Q: The target is the plant protein BOLA2: MGVTKEQVESSLTSKLKPSHLEVTDTSGGCGASFVVEIVSEQFEGKRLLERHRLVNAALEEEMKEIHALSIKKAITPEQWKQQQESVEPKSEA

The starting antibody Fv is: VH: QVQLVQSGGGVVQPGRSLKLSCLASGYEVEFHFHNWVKQRPGRGLEWIGRIYFGINIIHYNQDFKDRFTISRDKSKNTLYLQMNSLRPEDTAVYYCARQELLYLEDWGQGTLVTVSS VL: DIQMTQSPSTLSASVGDRVTITCKASENIGKDLSWYQQKPGKAPKLLIYGASTLHTGVPSRFSGSGSGTDFTLTISSLQPDDFATYYCGQLLSSPSTFGQGTKVEVK

Modelled complex:
Amino acid sequence: MGVTKEQVESSLTSKLKPSHLEVTDTSGGCGASFVVEIVSEQFEGKRLLERHRLVNAALEEEMKEIHALSIKKAITPEQWKQQQESVEPKSEA
Amino acid sequence: QVQLVQSGGGVVQPGRSLKLSCLASGYEVEFHFHNWVKQRPGRGLEWIGRIYFGINIIHYNQDFKDRFTISRDKSKNTLYLQMNSLRPEDTAVYYCARQELLYLEDWGQGTLVTVSS
Amino acid sequence: DIQMTQSPSTLSASVGDRVTITCKASENIGKDLSWYQQKPGKAPKLLIYGASTLHTGVPSRFSGSGSGTDFTLTISSLQPDDFATYYCGQLLSSPSTFGQGTKVEVK
Repeated sequence: MGVTKEQVESSLTSKLKPSHLEVTDTSGGCGASFVVEIVSEQFEGKRLLERHRLVNAALEEEMKEIHALSIKKAITPEQWKQQQESVEPKSEA
Repeated sequence: QVQLVQSGGGVVQPGRSLKLSCLASGYEVEFHFHNWVKQRPGRGLEWIGRIYFGINIIHYNQDFKDRFTISRDKSKNTLYLQMNSLRPEDTAVYYCARQELLYLEDWGQGTLVTVSS
Repeated sequence: DIQMTQSPSTLSASVGDRVTITCKASENIGKDLSWYQQKPGKAPKLLIYGASTLHTGVPSRFSGSGSGTDFTLTISSLQPDDFATYYCGQLLSSPSTFGQGTKVEVK
């Protein structure tokens, strides 16, 4: 089997200190394929390629066992806040 | 447009070495696994290994690991398959393929290697 | 290692026929099964991934089904362009493995 979802979460948390992190095992729990959404202040001022390189570097050990990695989101907390406001219209009581 | 352009094949004598190339373009190469796949004449597909281009993580089929080495050159967006101590059974078409999730989405055109005395 | 077994090895068919090819995995692979088409002298081409999702540009006469260990590729009405060899494959477990192929030829 590959690595656990918890191992992936732990490595991303320790190295990138995300304010939001979502890791999905897309291999039916086998730990072979993961999709990542990550929100971190460490992405501030960095282009998308640089952000993805940071995620790659954070998961270098896990990539020895993982067969697939997809980074769905790598954004700043400010970008995350803006996306939440545009997607989720406020209800007026 | 995703492209994988292969080169480096040919006819060689047993015991010699050959290095195959796969030039990738049209996408962010460093965020994908790329796979090498062997197909002997009239036979099916056999997986050799894969490389995650950006951080140089390589997985091998153990049947090939002793004689075949996968590598890449980031400055050229190029993948390599180094084949050593070639045998007649290594005669095959060799494909490179770009991986998405757990499938091979885009394939190079293939490179024929012929090993004969 | 996960063995992928296709049947039949060769299938003779006419244009308009419904064609069914099966693939059996030696271990449970969930839905992590892909199908590829290969014509002589050409590279394989992805048809279906995730057992049943058609890759972009693949005609709707192709369909895939199954999960776990038993999978099926179906061509609802065979066209001249569909005479080819078909492979199933899995990348879930290392080594990645493919079926031995099914050649669909003119009757």

All structures and binding effects here are computed, not measured.

Q: Numbering sequentially along the heavy (HC) and light (LC) chains, HC Phe31 rests against target Leu49, His52, Arg53 and Asn56, while HC Arg50 grazes target His67. How do serine in place of Phe31 and asparagine in place of Arg50 alter recognition?

A: Predicted recognition worsens sharply, with no reliable pose. Losing a ring spread across the target's helix is a plausible cause, but either mutation could be responsible.

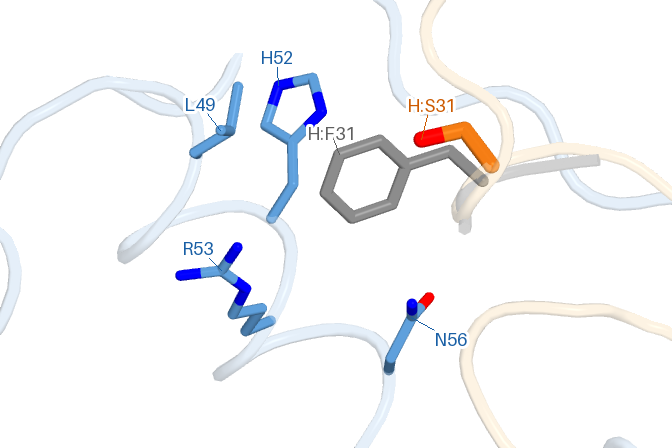
Serine in place of HC Phe31, overlaid near target Leu49, His52, Arg53 and Asn56, with the old side chain gray, the new orange and the target blue. The close-ups each come from a single predicted structure, whose polar contacts are dashed; only those that persist from model to model count as bonds in the text.

Q: HC Ile57 contacts target Met63 and Lys64, and HC Leu102 contacts target Ser33, His67 and Ala68. Will phenylalanine in place of Ile57 and isoleucine in place of Leu102 make binding worse?

A: Yes, much worse in the prediction, which finds no convincing placement. Both sites stay hydrophobic, so shape probably matters at one or both.

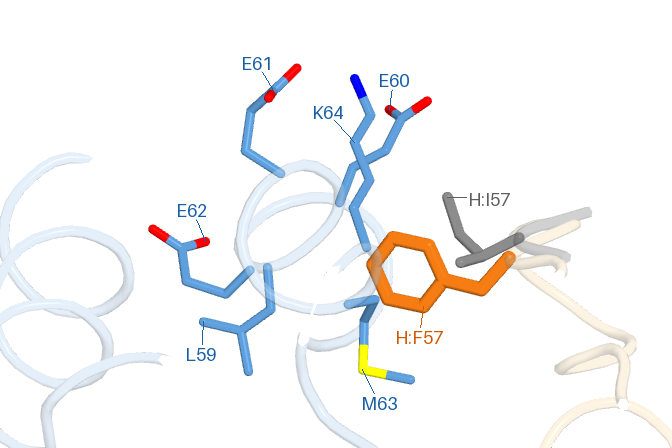
Phenylalanine in place of HC Ile57, overlaid near target Glu60, Met63 and Lys64.

Q: HC Ile55 lies against target Asn56, Glu60 and Met63. How does arginine in place of Ile55 affect the bound state?

A: The modelled complex is greatly destabilised. Arginine forms a salt bridge with Glu60, but HC Phe33 and HC His59 lose their contacts with Met63. Charge pairing apparently cannot replace the nonpolar packing here.

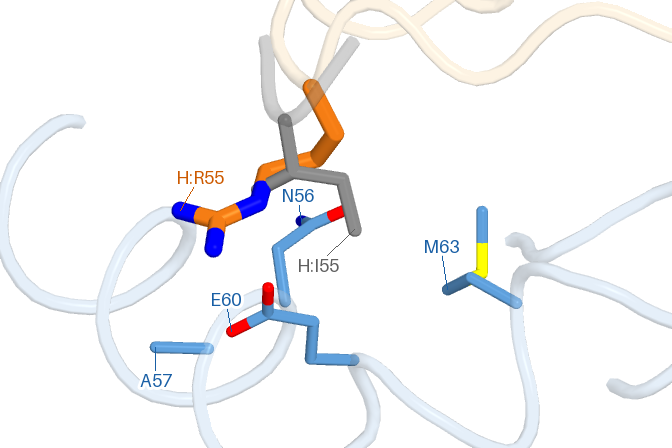
Arginine in place of HC Ile55, with target Asn56, Glu60 and Met63.

Q: HC Tyr52 hydrogen-bonds to target Asn56 and touches Met63; LC Leu91's backbone bonds to target His67. Is binding enhanced by leucine in place of Tyr52 and alanine in place of Leu91?

A: No, predicted binding is diminished. The antibody docks differently, with the new leucine brushing target Thr13 and the alanine target Glu6. Losing tyrosine's hydrogen bond may favor this shift.

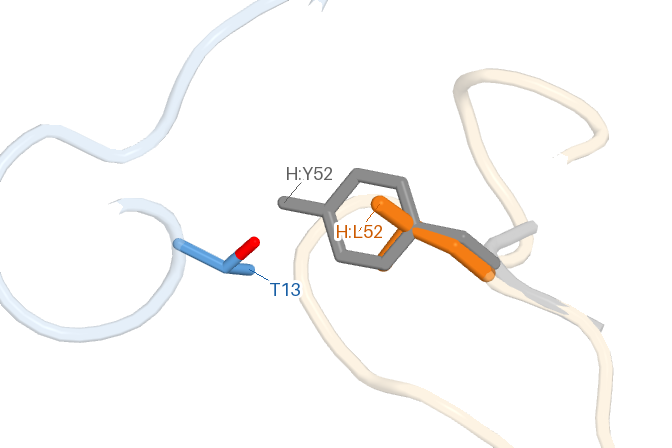
Leucine in place of HC Tyr52, in an overlay with target Thr13.

Q: LC Ser93 only skims target His67. Does aspartate in place of Ser93 weaken or strengthen binding?

A: It greatly weakens computed binding, leaving no trustworthy pose. So light a contact does not explain this, though a negative charge may be poorly tolerated here.

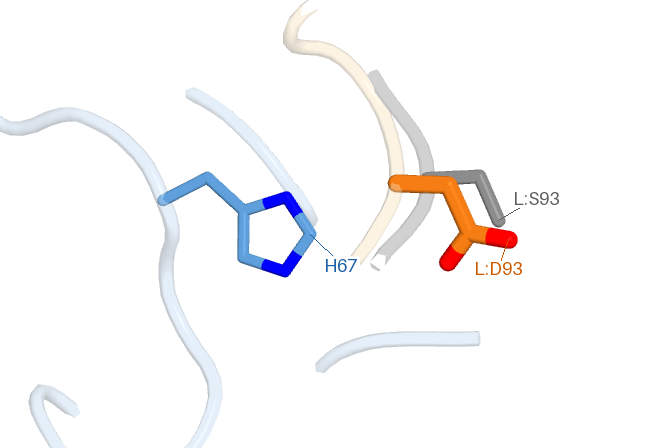
Aspartate in place of LC Ser93, overlaid near target His67.

Q: HC Leu102 and LC Leu91 both meet target His67. Is binding preserved, improved or reduced with serine in place of Leu102 and asparagine in place of Leu91?

A: Predicted binding is severely reduced. The pose changes, and neither new residue keeps a consistent contact. Together, these polar replacements may remove hydrophobic support around His67.

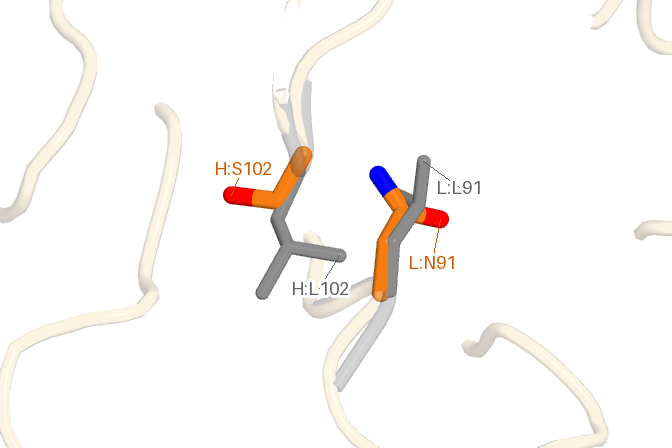
Serine in place of HC Leu102 and asparagine in place of LC Leu91, in an overlay.

Q: HC Phe33 sits against target Met63, His67 and Ala68. How does methionine in place of Phe33 alter recognition?

A: Modelled recognition worsens markedly. The antibody relocates, and methionine merely brushes target Ser10 and Thr13. A flexible chain seems a poor substitute for the flat ring.

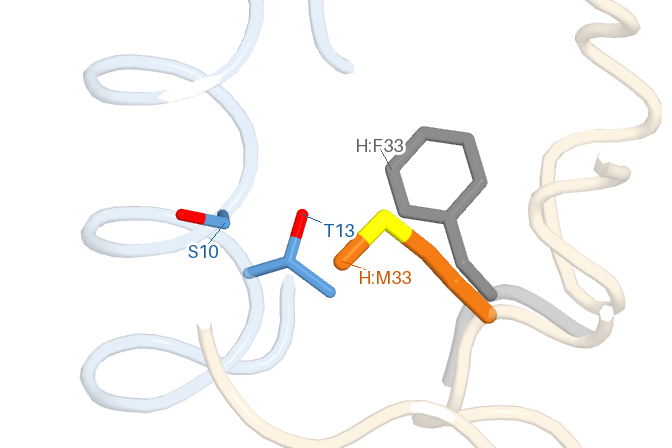
Methionine in place of HC Phe33, in an overlay with target Ser10 and Thr13.

Q: HC Glu28 touches target Leu49, and HC Tyr52 engages target Asn56 and Met63. Will aspartate in place of Glu28 and leucine in place of Tyr52 make binding worse?

A: No, it is expected to be about equal, and the parent sequence stays. The pose differs, however, with aspartate grazing target Lys17 and leucine against target Thr13. Both Leu52 mutants move, suggesting that tyrosine helps hold the original pose.

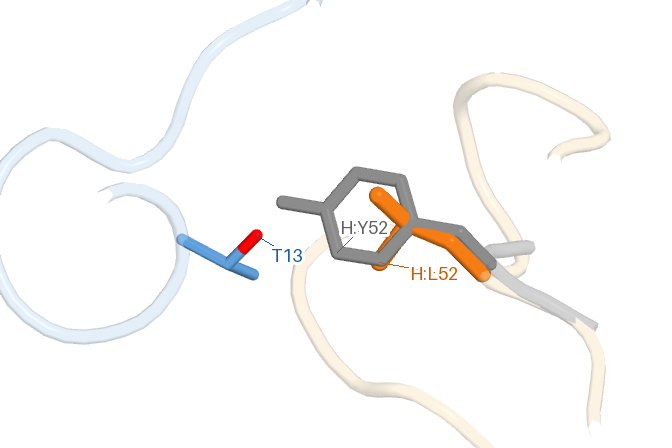
Leucine in place of HC Tyr52, shown by superposition with target Thr13.

Q: HC Leu101 lightly touches target Ser33, Val35, His67, Ala68 and Ser70; HC Tyr103 has no lasting contact. How do glycine in place of Leu101 and arginine in place of Tyr103 affect the bound state?

A: The modelled complex is stabilised, and this becomes the parent sequence. Glycine just reaches His67 and Ala68, and arginine makes no stable contact. The contacts leave the gain unexplained; the loop may settle more easily.

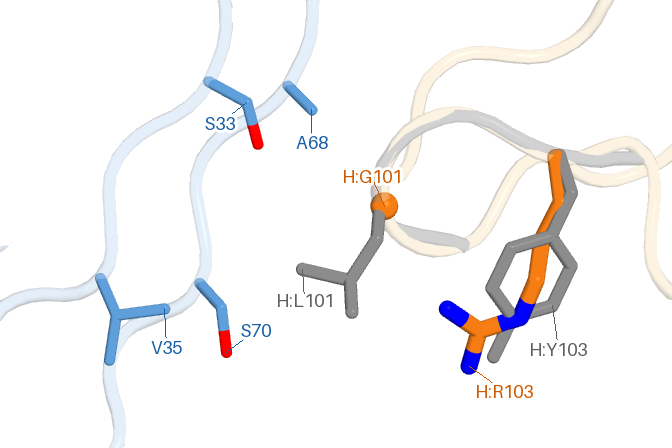
Glycine in place of HC Leu101 and arginine in place of HC Tyr103, with target Ser33, Val35, Ala68 and Ser70.

Q: LC Gly30 has no regular contact, and LC Asp32 grazes target Thr26 and Ser27. Is binding enhanced by asparagine in place of Gly30 and leucine in place of Asp32?

A: Yes, predicted binding is enhanced, and both join the parent sequence. Asparagine hydrogen-bonds to Ser27's backbone while leucine nestles against that residue. The pair probably grips this target loop better, though their shares are unknown.

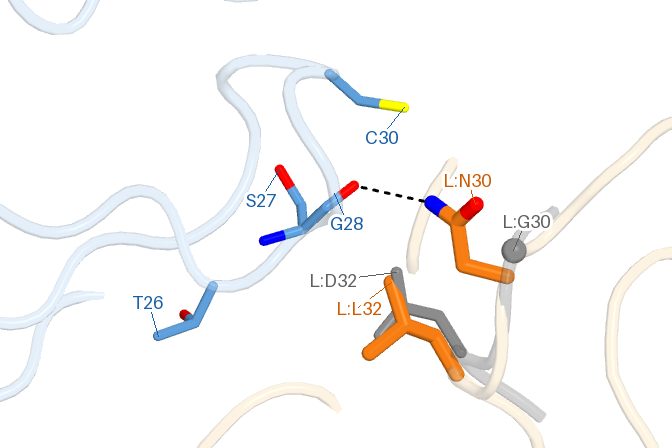
Asparagine in place of LC Gly30 and leucine in place of LC Asp32, with target Thr26, Ser27, Gly28 and Cys30.

Q: LC Leu32 now rests on target Ser27, and LC Ser94 skims target His67. Do tryptophan in place of Leu32 and alanine in place of Ser94 weaken or strengthen binding?

A: They greatly weaken computed binding. Tryptophan covers target Thr26 and Ser27 and bonds to Ser27's backbone; alanine still skims His67. However, LC Asn30 loses its hydrogen bond, and HC Leu102 leaves target His67 and Ala68. The bulky ring may push the interface out of register.

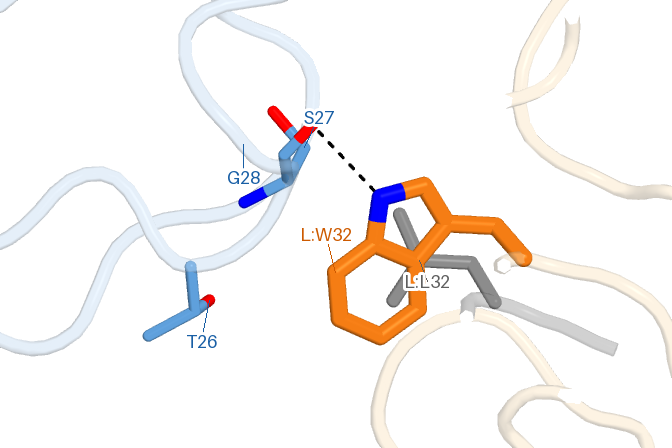
Tryptophan in place of LC Leu32, with target Thr26, Ser27 and Gly28.

Q: HC Ile55 contacts target Glu60 and Met63, and LC Leu91's backbone bonds to target His67. Is binding preserved, improved or reduced with lysine in place of Ile55 and threonine in place of Leu91?

A: Predicted binding is heavily reduced. Threonine keeps the backbone bond, but lysine lies against target Asn56 instead, and HC His59 and HC Leu102 lose contacts. As with arginine, a long charged chain may fit badly at 55, though threonine could contribute.

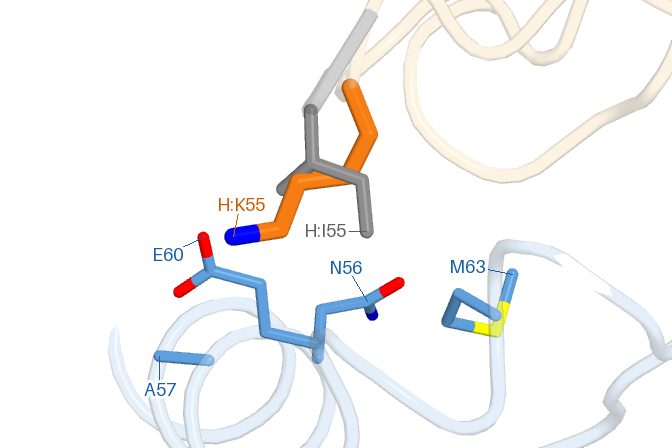
Lysine in place of HC Ile55, with target Asn56, Glu60 and Met63.

Q: HC Glu28 touches target Leu49, and HC Phe33 touches target Met63 and His67. How do valine in place of Glu28 and leucine in place of Phe33 alter recognition?

A: Modelled recognition worsens. Valine only grazes Leu49, and leucine only grazes target His67, Ala68 and Leu69. Despite some new contacts nearby, HC Tyr52 loses target Asn56 and HC Phe31 loses target Arg53. This fits a preference for a ring at 33, without isolating it.

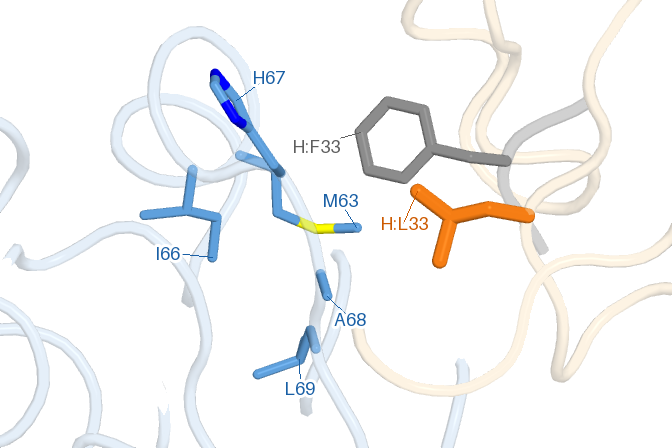
Leucine in place of HC Phe33, with target Met63, His67, Ala68 and Leu69.

Q: HC Ile55 rests on target Glu60 and Met63. Will leucine in place of Ile55 make binding worse?

A: No, better in the prediction, and it enters the parent sequence. Leucine keeps both contacts and reaches target Asn56, while HC Ile57 gains Glu60. Branching farther from the backbone probably suits this helical surface, without introducing charge.

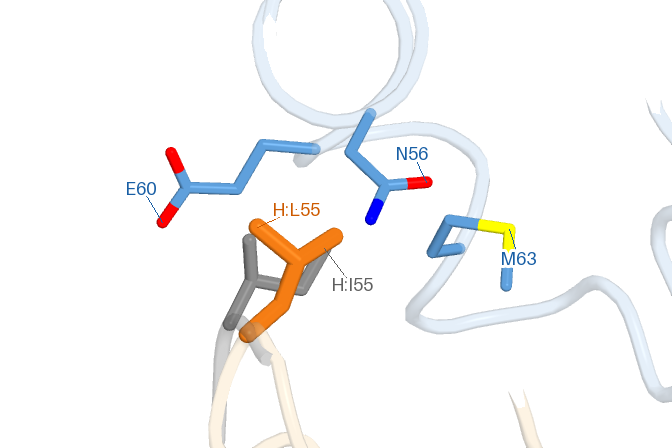
Leucine in place of HC Ile55, with target Asn56, Glu60 and Met63.

Q: HC Leu102 contacts target Ser33, His67 and Ala68; LC Leu92 touches target Cys30 and bonds through its backbone to His67. How do glycine in place of Leu102 and tryptophan in place of Leu92 affect the bound state?

A: The modelled complex is strongly destabilised, with no dependable pose. Glycine may leave a gap, or tryptophan may crowd the target's loop.

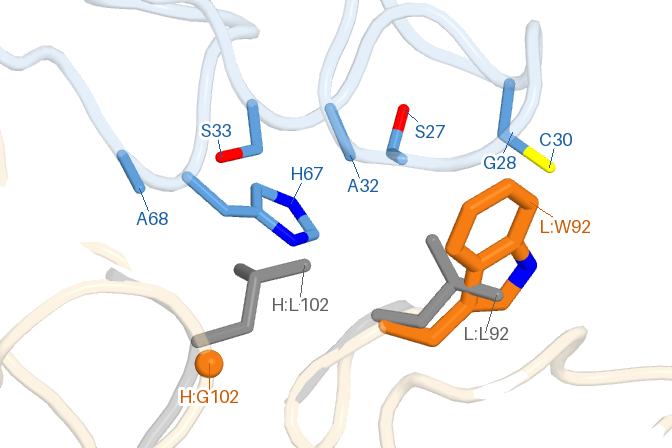
Glycine in place of HC Leu102 and tryptophan in place of LC Leu92, overlaid near target Cys30, Ser33, His67 and Ala68.

Q: LC Ser93 lightly touches target His67. Is binding enhanced by threonine in place of Ser93?

A: No, predicted binding is essentially unaltered, so the parent sequence stays. Threonine touches target Met1 without evident benefit. Unlike aspartate, a small neutral residue seems acceptable.

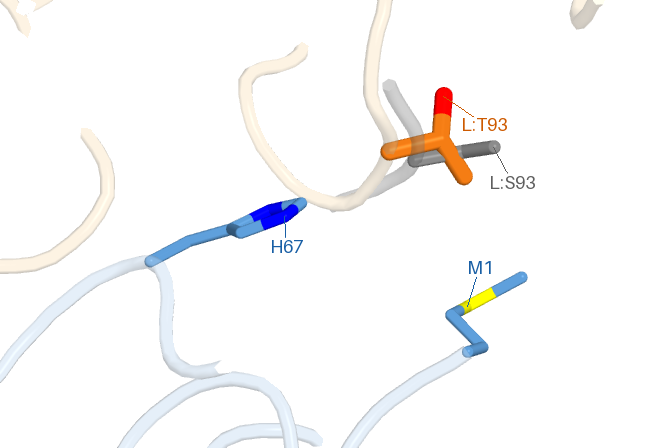
Threonine in place of LC Ser93, with target Met1 and His67.

Q: Which design is best overall?

A: The one carrying HC Leu55, Gly101 and Arg103 with LC Asn30 and Leu32. It has a confident modelled interface and is predicted to bind far better than the start: VH: QVQLVQSGGGVVQPGRSLKLSCLASGYEVEFHFHNWVKQRPGRGLEWIGRIYFGLNIIHYNQDFKDRFTISRDKSKNTLYLQMNSLRPEDTAVYYCARQEGLRLEDWGQGTLVTVSS VL: DIQMTQSPSTLSASVGDRVTITCKASENINKLLSWYQQKPGKAPKLLIYGASTLHTGVPSRFSGSGSGTDFTLTISSLQPDDFATYYCGQLLSSPSTFGQGTKVEVK

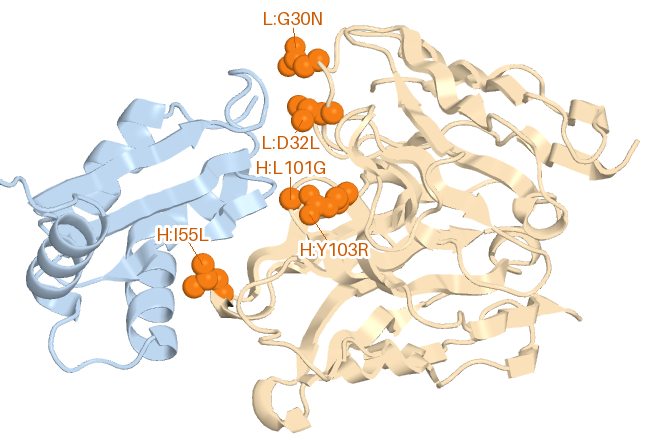
The final complex, with the target pale blue, the antibody pale orange and the changed side chains as orange spheres.

Q: What does this target want from a binder?

A: The predictions favor aromatics at HC 31, 33 and 52 against the target's surface from Leu49 to His67, a salt bridge from HC Glu30 to target Arg53, and aliphatic HC Leu55 and Ile57 over target Glu60 and Met63. Target His67 is a hub, hydrogen-bonded by HC Gln99 and the backbones of LC Leu91 and Leu92, and flanked by HC Leu102. LC Asn30 and Leu32 hold target Ser27, and HC Gly101 with Arg103 is favored as a pair.

The predictions disfavor positive charge at HC 55, aspartate at LC 93 and loss of the HC Phe33 ring. On evidence from double mutants only, they also discourage replacing HC Leu102 or putting tryptophan at LC 32 or 92.